# Residue replacements in a nanobody against a DUF3168 domain-containing protein

## Starting design

The target is a DUF3168 domain-containing protein from Actinomycetes, and the chain shown may be only one domain of it. The binder is a nanobody of 125 residues. Both chains are numbered sequentially from their first residue, so antibody numbering schemes do not apply.

Target sequence: MNTAREPFAHDAVLVLDPDGDENAPGGAITVALCGSWTHEPPCPLAPHHTRVHRHGSEVVLRLLFAADPADEPRVRRLVDDVLARGWGDTPEGSRTTWQLIESGPSPVDFAEQDHAQRLTRS

Starting binder sequence: QVQLQESGGGLVQPGGSLRLSCAASGLTSSVKYMGWFRQAPGKEREFVAMIRVKLGSTDYADSVKGRFTISRDNGKNTVYLQMDSLKPEDTAVYYCAAGVNIRLHYSDKDAYDSWGQGTQVTVSS

A model of the two together, with the target as the first chain:
């Protein structure tokens, strides 16, 4: 059993529907990576956590994820594909739509190191 | 490897106006957003305004909303801060900053990777 996960970060800027749920993009990511949002740890492919900051219709999303380095490209493609799809459902069943403006990899911040390490042990 | 150069600071009376400029050079294609911060003596550097390069959206500190306007020259790597209705509490060194990674909290100085040298703005009778 391989346990050589490493931490990674991925960011996005989205323009959400005015009535949209800022948590819908994170939920869509979880479904794409893990198959459903009702299963917390462990997500077999990539344990992860999303954070968002909303300013009007604009949402900045930051994903921390842990993965085998060989899986990193696949995780990033799944994330980019679901964000580019431009919709996600909340657990309550309502749909939020958005426009993906940009996304991409970024370094894990020093302040995030403890959280990132916890994800690798999930 | 983005270099930033501010200009346009100076001495102005309360109620006056100044326009600051920030020219970016180097790897400017990597810049995701640019902002202005300011630092008064004995205080921490504080957020003033930012503009996203791609979307063009802006944000401002509450203390300057309605008085300051950040803008960017299309096709050029220059950002401006138009400062109107200046008050003595606006006195500070103003710094231009550029971020090359998307960040959750762009009002945090740690969200920016490159900084200019600063330009002094003094608002005094």
């Amino acid at each position: 059993m391989n346990t050589a996960r490493e931490p990674f970060a991925h960011d996005a800027v989205l323009v959400l529907d005015p009535d949209g749920d800022e948590n819908a993009p994170g939920g869509a990511i979880t479904v794409a990576l893990c198959g459903s949002w009702t299963h917390e740890p462990p997500c077999p492919l990539a344990p992860h956590h999303t954070r968002v900051h909303r300013h009007g219709s604009e949402v900045v999303l930051r994903l921390l994820f842990a993965a085998d380095p060989a899986d990193e490209p696949r995780v990033r493609r799944l994330v980019d594909d679901v964000l580019a799809r431009g919709w996600g459902d909340t657990p309550e069943g309502s749909r939020t739509t958005w426009q993906l403006i940009e996304s991409g990899p970024s370094p894990v911040d020093f302040a995030e190191q403890d959280h990132a390490q916890r994800l690798t042990r999930s | 490897q983005v270099q930033l150069q501010e200009s346009g600071g100076g001495l102005v009376q309360p109620g006056g106006s100044l326009r600051l400029s920030c020219a970016a050079s180097g790897l400017t294609s990597s810049v995701k957003y640019m902002g202005w911060f300011r630092q008064a003596p004995g205080k921490e550097r504080e957020f003033v305004a930012m503009i996203r390069v791609k979307l063009g959206s802006t944000d401002y500190a509450d203390s300057v909303k309605g008085r300051f306007t950040i803008s960017r020259d299309n096709g050029k790597n220059t950002v401006y801060l138009q400062m109107d209705s200046l008050k003595p509490e606006d006195t500070a060194v103003y710094y231009c900053a550029a971020g090359v990674n998307i960040r959750l909290h762009y009002s945090d100085k740690d969200a920016y990777d490159s900084w200019g040298q600063g330009t002094q703005v003094t608002v005094s009778s």

Structures and binding effects alike are computed: they are a prediction model's reasonable guesses, and nothing here has been measured.

In the modelled complex, the nanobody lies mainly against target strands, with CDR3 also reaching a nearby loop. In CDR1, binder Lys32 forms a salt bridge with target Glu102. In CDR2, Arg52 pairs with target Glu58 and also touches Val13, Lys54 hydrogen-bonds through its side chain to the backbone of Ile101, and Leu55 sits against Val15, Glu58 and Ile101. Ser57 hydrogen-bonds to Glu58, while Asp59 lies against His55.

CDR3 supplies the rest. Asn101 meets target Ser106, Ile102 rests on Asp11, Ala12, Val13 and Glu102, Arg103 forms a salt bridge with Asp109, and Leu104 covers a patch made of Arg51, Val52, His53, Val60 and Arg62. Each design below is compared with the working design, meaning the best one so far.

## 1. p.Leu104Val

In silico, p.Leu104Val should lower affinity for the target, so the starting design remains the working design. Leu104, in CDR3, touches Arg51, Val52, His53, Val60 and Arg62 of the target. Valine keeps the nonpolar character but is smaller, and the model no longer places this residue reliably. The shorter side chain probably fills less of the space that leucine occupies.

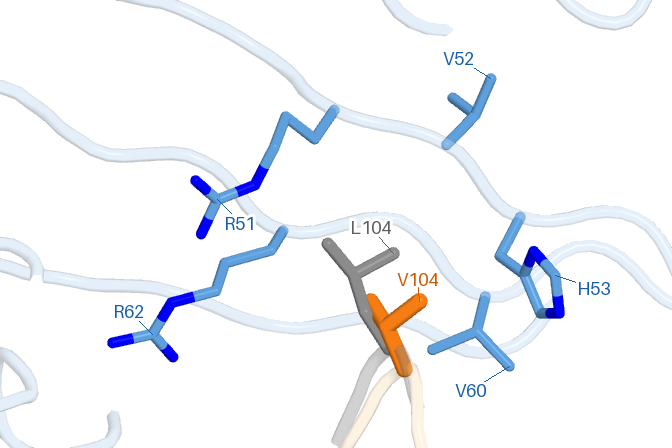
Close-up of p.Leu104Val, with the old side chain in gray, the new one in orange and target residues Arg51, Val52, His53, Val60 and Arg62 in blue. The close-ups each come from a single predicted structure, whose polar contacts are dashed; the text counts only contacts that most of the models share.

## 2. p.Arg103Asp

The p.Arg103Asp variant's predicted binding to the target falls far below that of the working design, which is kept. Binder Arg103, in CDR3, forms a salt bridge with target Asp109. Aspartate reverses the charge, and its position in the complex is uncertain. The likely reason is electrostatic: a favorable pairing of opposite charges is replaced by two acids that would repel each other.

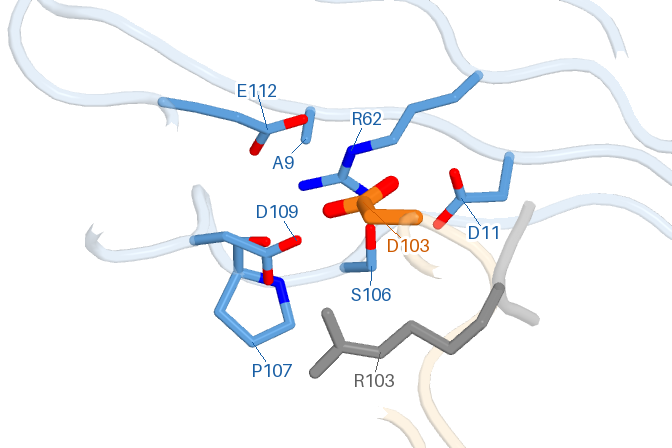
Close-up of p.Arg103Asp, the variant laid onto the earlier design's pose, with target residues including Arg62, Pro107 and Asp109.

## 3. p.Ile102Gln

When p.Ile102Gln is introduced into the working design, binding to the target is predicted to be greatly weakened, and the replacement is dropped. Ile102 is a CDR3 residue whose nonpolar side chain lies against Asp11, Ala12, Val13 and Glu102 of the target. Glutamine is polar, and the model gives it no dependable placement. An amide probably suits the nonpolar part of this surface, Ala12 and Val13, less well than isoleucine does.

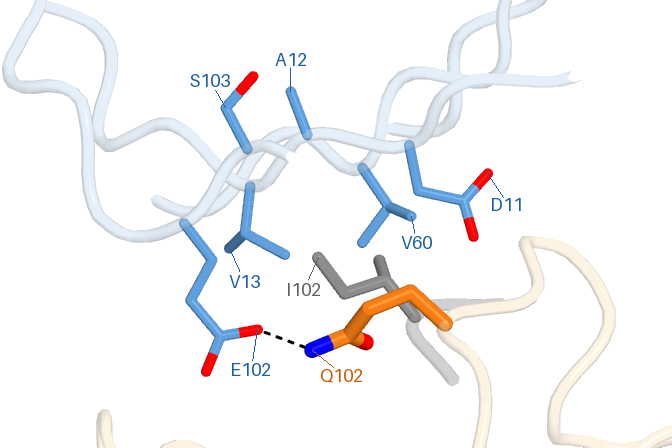
Close-up of p.Ile102Gln, with target residues Asp11, Ala12, Val13, Val60, Glu102 and Ser103.

## 4. p.Arg52Lys

In the p.Arg52Lys variant, the binder's hold on the target is predicted to be far weaker, so Arg52 stays. This CDR2 residue forms a salt bridge with target Glu58 and also touches Val13. Lysine keeps the positive charge, yet the model cannot settle on how it would sit. Charge alone therefore seems insufficient here; arginine's larger, flatter charged group may be better suited to serving both neighbors.

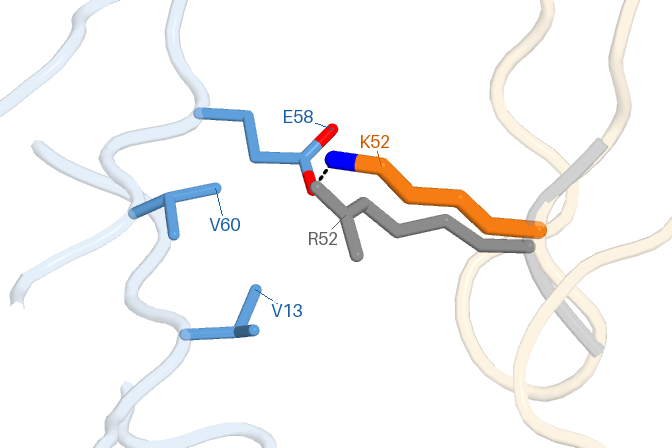
Close-up of p.Arg52Lys, with target residues Val13, Glu58 and Val60.

## 5. p.Tyr106Lys

p.Tyr106Lys is predicted to weaken binding severely, and the working design is unchanged. Tyr106, in CDR3, makes only a marginal contact with target His55. Lysine replaces an aromatic ring with a flexible, charged chain, and its pose is unclear. Loss of the ring beside a histidine may contribute, but so slight a contact does not account for so large a predicted effect.

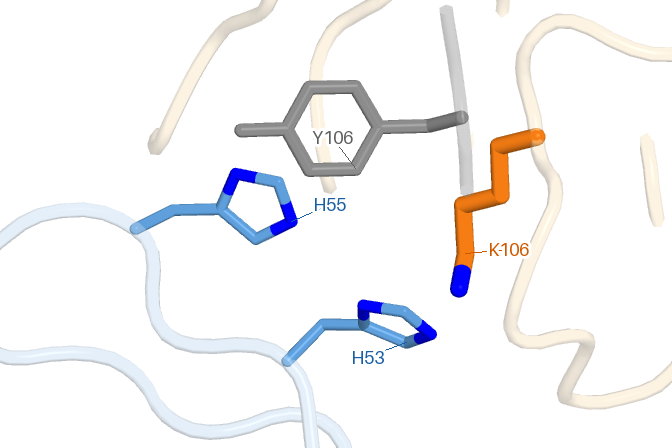
Close-up of p.Tyr106Lys, with target residues His53 and His55.

## 6. p.Leu104Asn

p.Leu104Asn likely makes the nanobody a much tighter binder than the working design, and it is carried forward. The position is the one tested with valine, where leucine touches five target residues. Asparagine keeps only the contacts with His53 and Val60. Nearby, binder Ile102 gains contact with target Ser103 and loses Val13.

A count of neighbors would not foretell this result. A plausible inference is that a polar side chain suits a patch containing His53 and two arginines better than a purely nonpolar one.

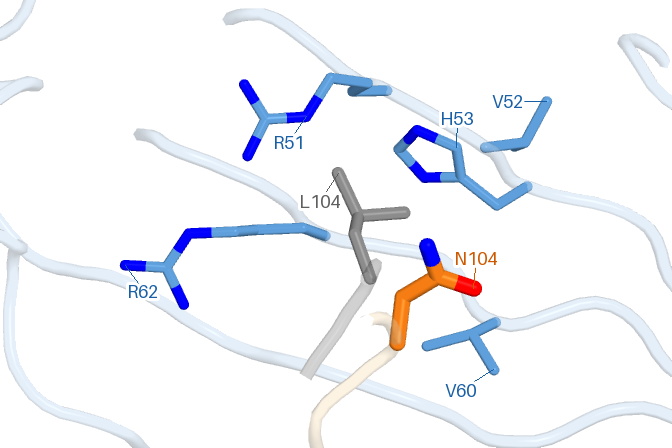
Close-up of p.Leu104Asn, with target residues Arg51, Val52, His53, Val60 and Arg62.

## 7. p.Leu55Val

In silico, p.Leu55Val should lower affinity for the target substantially, and the replacement is not kept. Leu55, in CDR2, reaches Val15, Glu58 and Ile101 of the target. Valine retains only Ile101, and the neighboring hydrogen bond from binder Ser57 to Glu58 also disappears from the model. The side chain is still nonpolar, so the shortfall is probably one of size: valine is too short to cover the same surface.

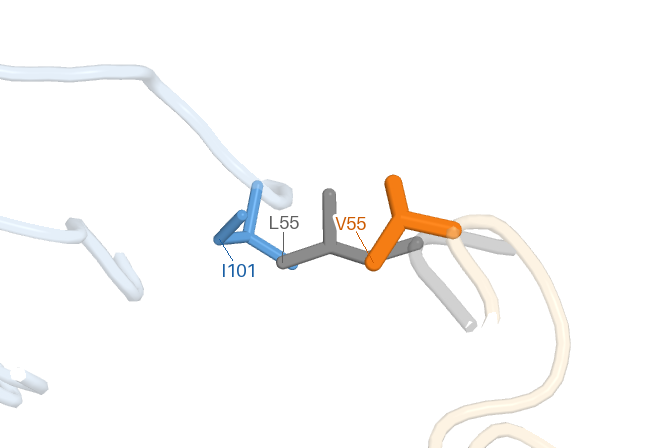
Close-up of p.Leu55Val, the old binder laid onto the new pose, with target residue Ile101.

## 8. p.Arg52Val and p.Arg103Thr

The predicted binding of the variant carrying p.Arg52Val and p.Arg103Thr is far poorer than that of the working design, which stands. Before the change, Arg52 touches target Val13 and pairs with Glu58, while Arg103 pairs with Asp109 despite lying near the like-charged Arg62. Neither new side chain is placed with any certainty.

Both replacements remove a positive charge that faces a target acid, which probably costs binding. Because they are made together, their separate shares cannot be told apart.

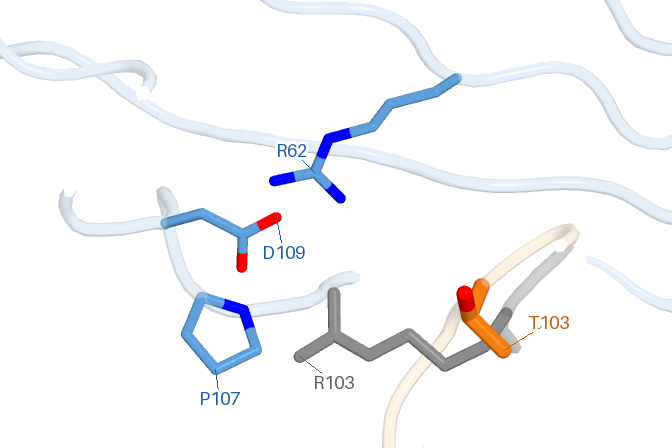
Close-up of p.Arg103Thr, the variant laid onto the earlier design's pose, with target residues Arg62, Pro107 and Asp109.

## 9. p.Asp59Ser and p.Ile102Val

When p.Asp59Ser and p.Ile102Val are introduced into the working design, binding to the target is predicted to be much weakened, and both are discarded. Asp59, in CDR2, only grazes target His55. Ile102, in CDR3, is the more engaged of the two, lying against Asp11, Ala12, Glu102 and Ser103. The model leaves both replacements without a trustworthy position.

Valine is smaller than isoleucine and may cover less of the target, but the pairing leaves open how much serine contributes.

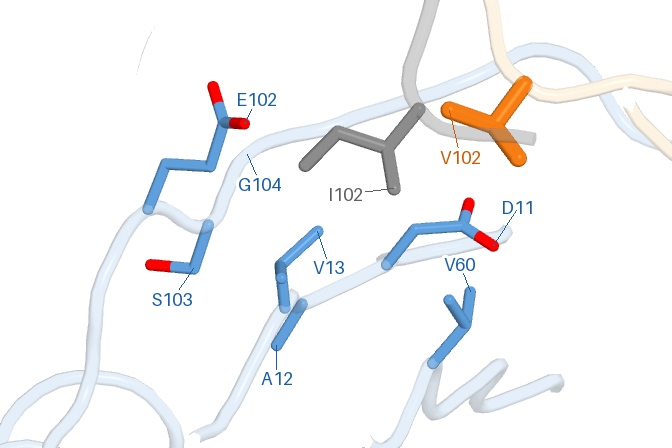
Close-up of p.Ile102Val, the variant laid onto the earlier design's pose, with target residues including Asp11, Ala12, Val13, Glu102 and Ser103.

## 10. p.His105Glu

In the p.His105Glu variant, the binder's hold on the target is predicted to be stronger, and glutamate joins the working design. His105, in CDR3, has no lasting contact with the target. Glu105 forms a salt bridge with target Arg51. An acid facing a basic residue is a simple charge match, and this new pairing probably accounts for at least part of the gain.

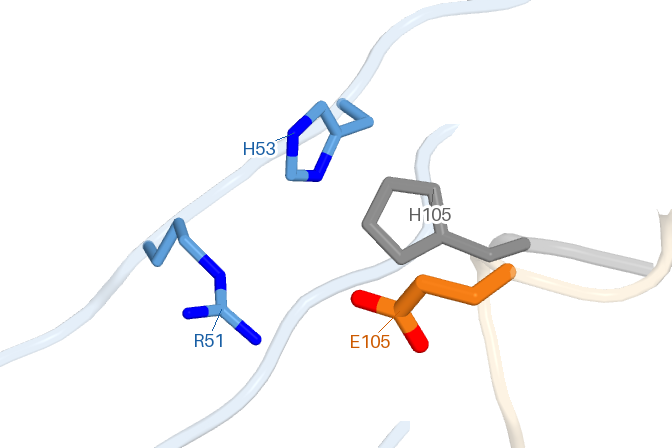
Close-up of p.His105Glu, with target residues Arg51 and His53.

## 11. p.Val100Leu

p.Val100Leu is predicted to have essentially no effect on binding, and the working design keeps valine. Position 100 lies in CDR3, but neither valine nor leucine holds a consistent contact with the target. The replacement exchanges one nonpolar side chain for a slightly larger one away from the interface, which fits the flat prediction.

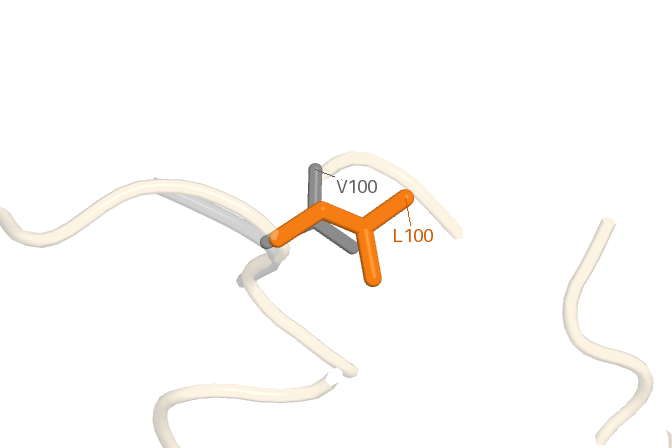
Close-up of p.Val100Leu, with no target residue close enough to be drawn.

## 12. p.Asn104Ile

p.Asn104Ile likely makes the nanobody a far looser binder than the working design, so asparagine is retained. Asn104 now hydrogen-bonds to target His53 and His55 and touches His53 and Val60. Isoleucine spreads over Arg51, Val52, His53, Val60 and Arg62, much as the original leucine did. Elsewhere, Lys32 pairs with Glu102 and Ile102 touches Val13.

The variant thus gains contacts but loses the hydrogen bonds. That loss of polar interaction probably outweighs the broader nonpolar coverage.

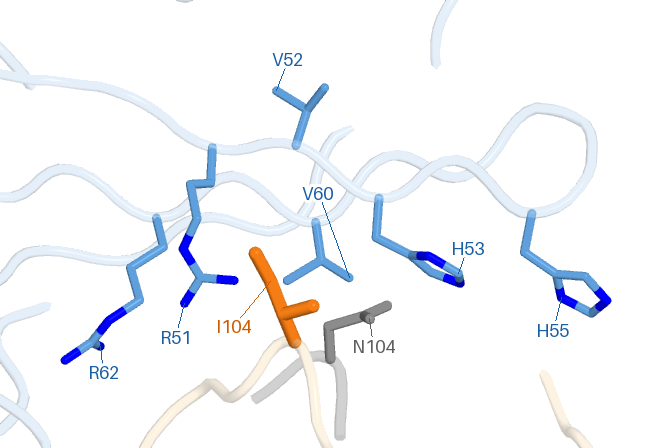
Close-up of p.Asn104Ile, with target residues Arg51, Val52, His53, His55, Val60 and Arg62.

## 13. p.Asn104Gly and p.Glu105Pro

In silico, p.Asn104Gly and p.Glu105Pro together should lower affinity for the target sharply, and neither is adopted. Asn104 supplies hydrogen bonds to His53 and His55, and Glu105 the salt bridge with Arg51. Glycine has no side chain to offer and proline has no charge, so both sets of interactions are presumably lost. The model gives neither residue a firm position, and the two effects cannot be separated.

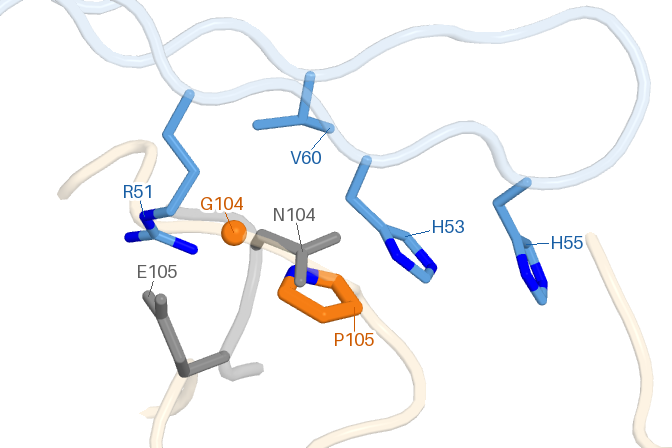
Close-up of p.Asn104Gly and p.Glu105Pro, with target residues Arg51, His53, His55 and Val60.

## 14. p.Leu55Phe and p.Asn104Asp

The variant with p.Leu55Phe and p.Asn104Asp is predicted to bind the target far less well than the working design, which is retained. On paper the contacts look sound. Phe55 touches the same Val15, Glu58 and Ile101 as leucine. Asp104 forms a salt bridge with Arg51 and keeps a hydrogen bond to His53, though the one to His55 is gone. Binder Tyr106 gains a hydrogen bond and closer contact with His55.

These contacts do not explain the predicted loss, and either replacement could be responsible.

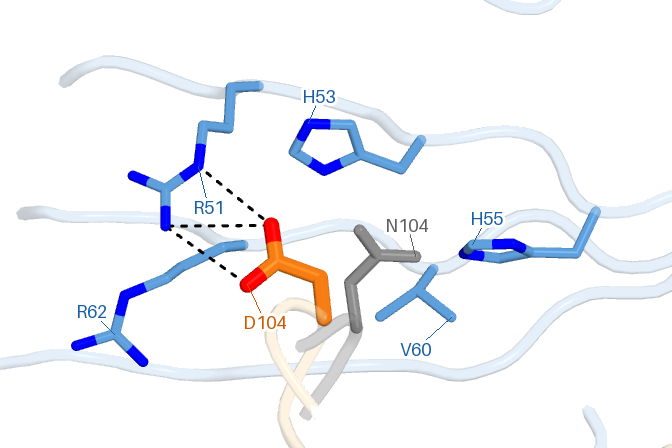
Close-up of p.Asn104Asp, with target residues Arg51, His53, His55, Val60 and Arg62.

## 15. p.Asn104Phe and p.Glu105His

When p.Asn104Phe and p.Glu105His are introduced into the working design, binding to the target is predicted to be heavily weakened, and the pair is rejected. Phenylalanine replaces the polar group that hydrogen-bonds to His53 and His55. Histidine restores the starting residue at 105, giving up the acid that pairs with Arg51. No clear placement emerges for either. Losing polar and charged partners is a probable cause, with the balance between the two unresolved.

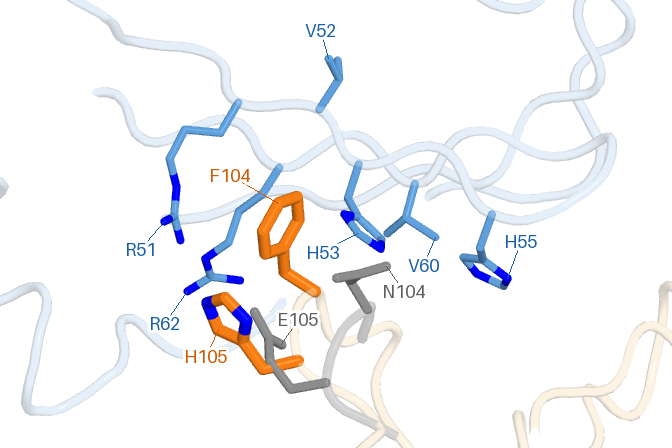
Close-up of p.Asn104Phe and p.Glu105His, with target residues Arg51, Val52, His53, His55, Val60 and Arg62.

## 16. p.Tyr106Ile

In the p.Tyr106Ile variant, the binder's hold on the target is predicted to be far weaker, and tyrosine stays. Tyr106 has only a fleeting contact with His55, and isoleucine has no stable one. Lys32 gains a salt bridge with Glu102, while Arg52 loses its contact with Val13. Isoleucine lacks the aromatic ring, as lysine did at this position, which may matter. Even so, the contacts do not explain the size of the predicted drop.

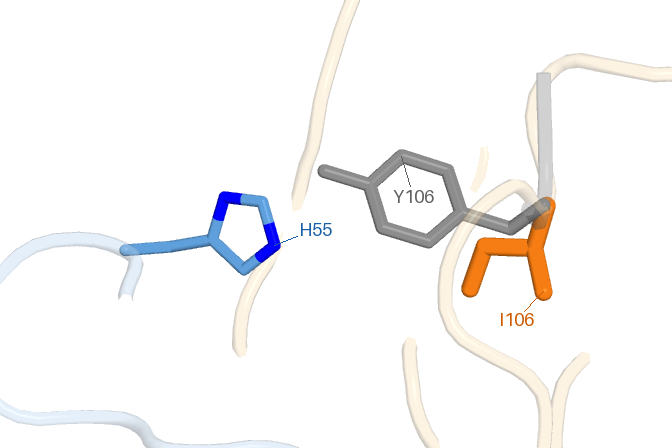
Close-up of p.Tyr106Ile, with target residue His55.

## 17. p.Met34Tyr and p.Ala111Leu

p.Met34Tyr and p.Ala111Leu together are predicted to improve binding, and both enter the working design. Position 34 is in CDR1 and position 111 in CDR3. Neither has a persistent contact with the target before or after the change, so the interface offers no direct explanation. Both new side chains are larger and might act through the nanobody's own packing, but that is conjecture, and the benefit cannot be assigned to either one.

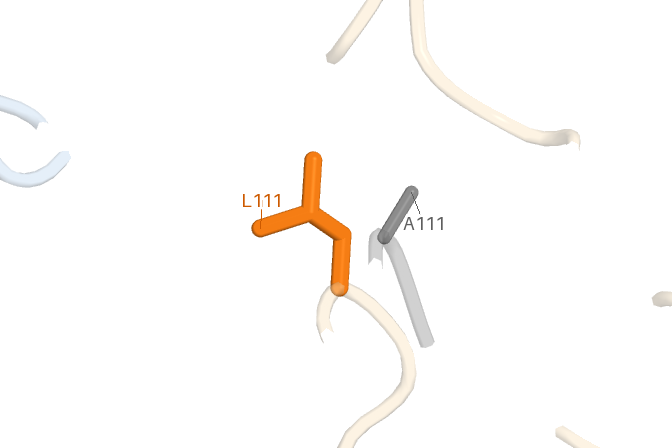
Close-up of p.Ala111Leu, with no target residue close enough to be drawn.

## Resulting design

The best design carries p.Leu104Asn, p.His105Glu, p.Met34Tyr and p.Ala111Leu, and it is predicted to bind far better than the starting design.

Final binder sequence: QVQLQESGGGLVQPGGSLRLSCAASGLTSSVKYYGWFRQAPGKEREFVAMIRVKLGSTDYADSVKGRFTISRDNGKNTVYLQMDSLKPEDTAVYYCAAGVNIRNEYSDKDLYDSWGQGTQVTVSS

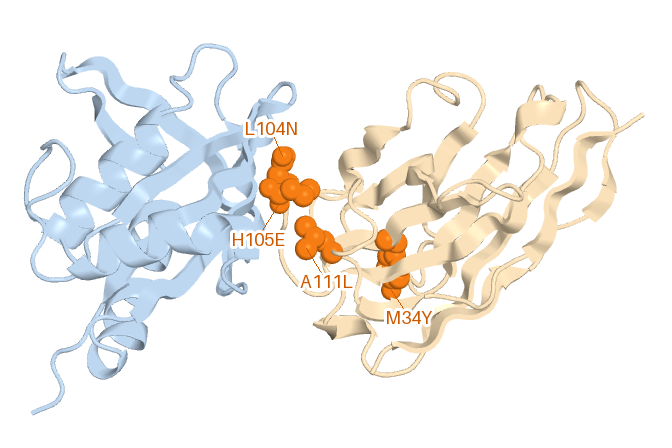
The whole final complex, with the target in pale blue, the binder in pale orange and the side chains that differ from the start as orange spheres.

## What this target wants from a binder

The predictions favor a nanobody that matches charge at a few points and keeps well-sized nonpolar side chains between them. In CDR2, position 52 calls for arginine facing target Glu58: lysine fares far worse despite its charge, and valine does too, though alongside another change. Position 55 favors leucine against Val15, Glu58 and Ile101. Valine appears too short, while phenylalanine remains unresolved because it was tested only with a second replacement.

In CDR3, position 102 favors isoleucine. Polar glutamine is predicted to be costly, and valine also fares badly, but only in a pair. Position 103 wants a positive charge opposite Asp109, and an acid there is best avoided.

Position 104 favors asparagine near His53 and Val60. Leucine, valine and isoleucine all compare poorly, so nonpolar coverage alone is a poor guide. Glycine, aspartate and phenylalanine appear only in losing pairs, which leaves their own effects uncertain. Position 105 favors glutamate over histidine, plausibly through Arg51, although that salt bridge is not among the contacts of the final model. Position 106 should stay tyrosine, for reasons the contacts leave largely open.

Away from the contact surface, Val100 tolerates leucine, and the combined change at 34 and 111 is predicted to help without a visible cause. Contacts are therefore a useful guide to this interface, but an incomplete one.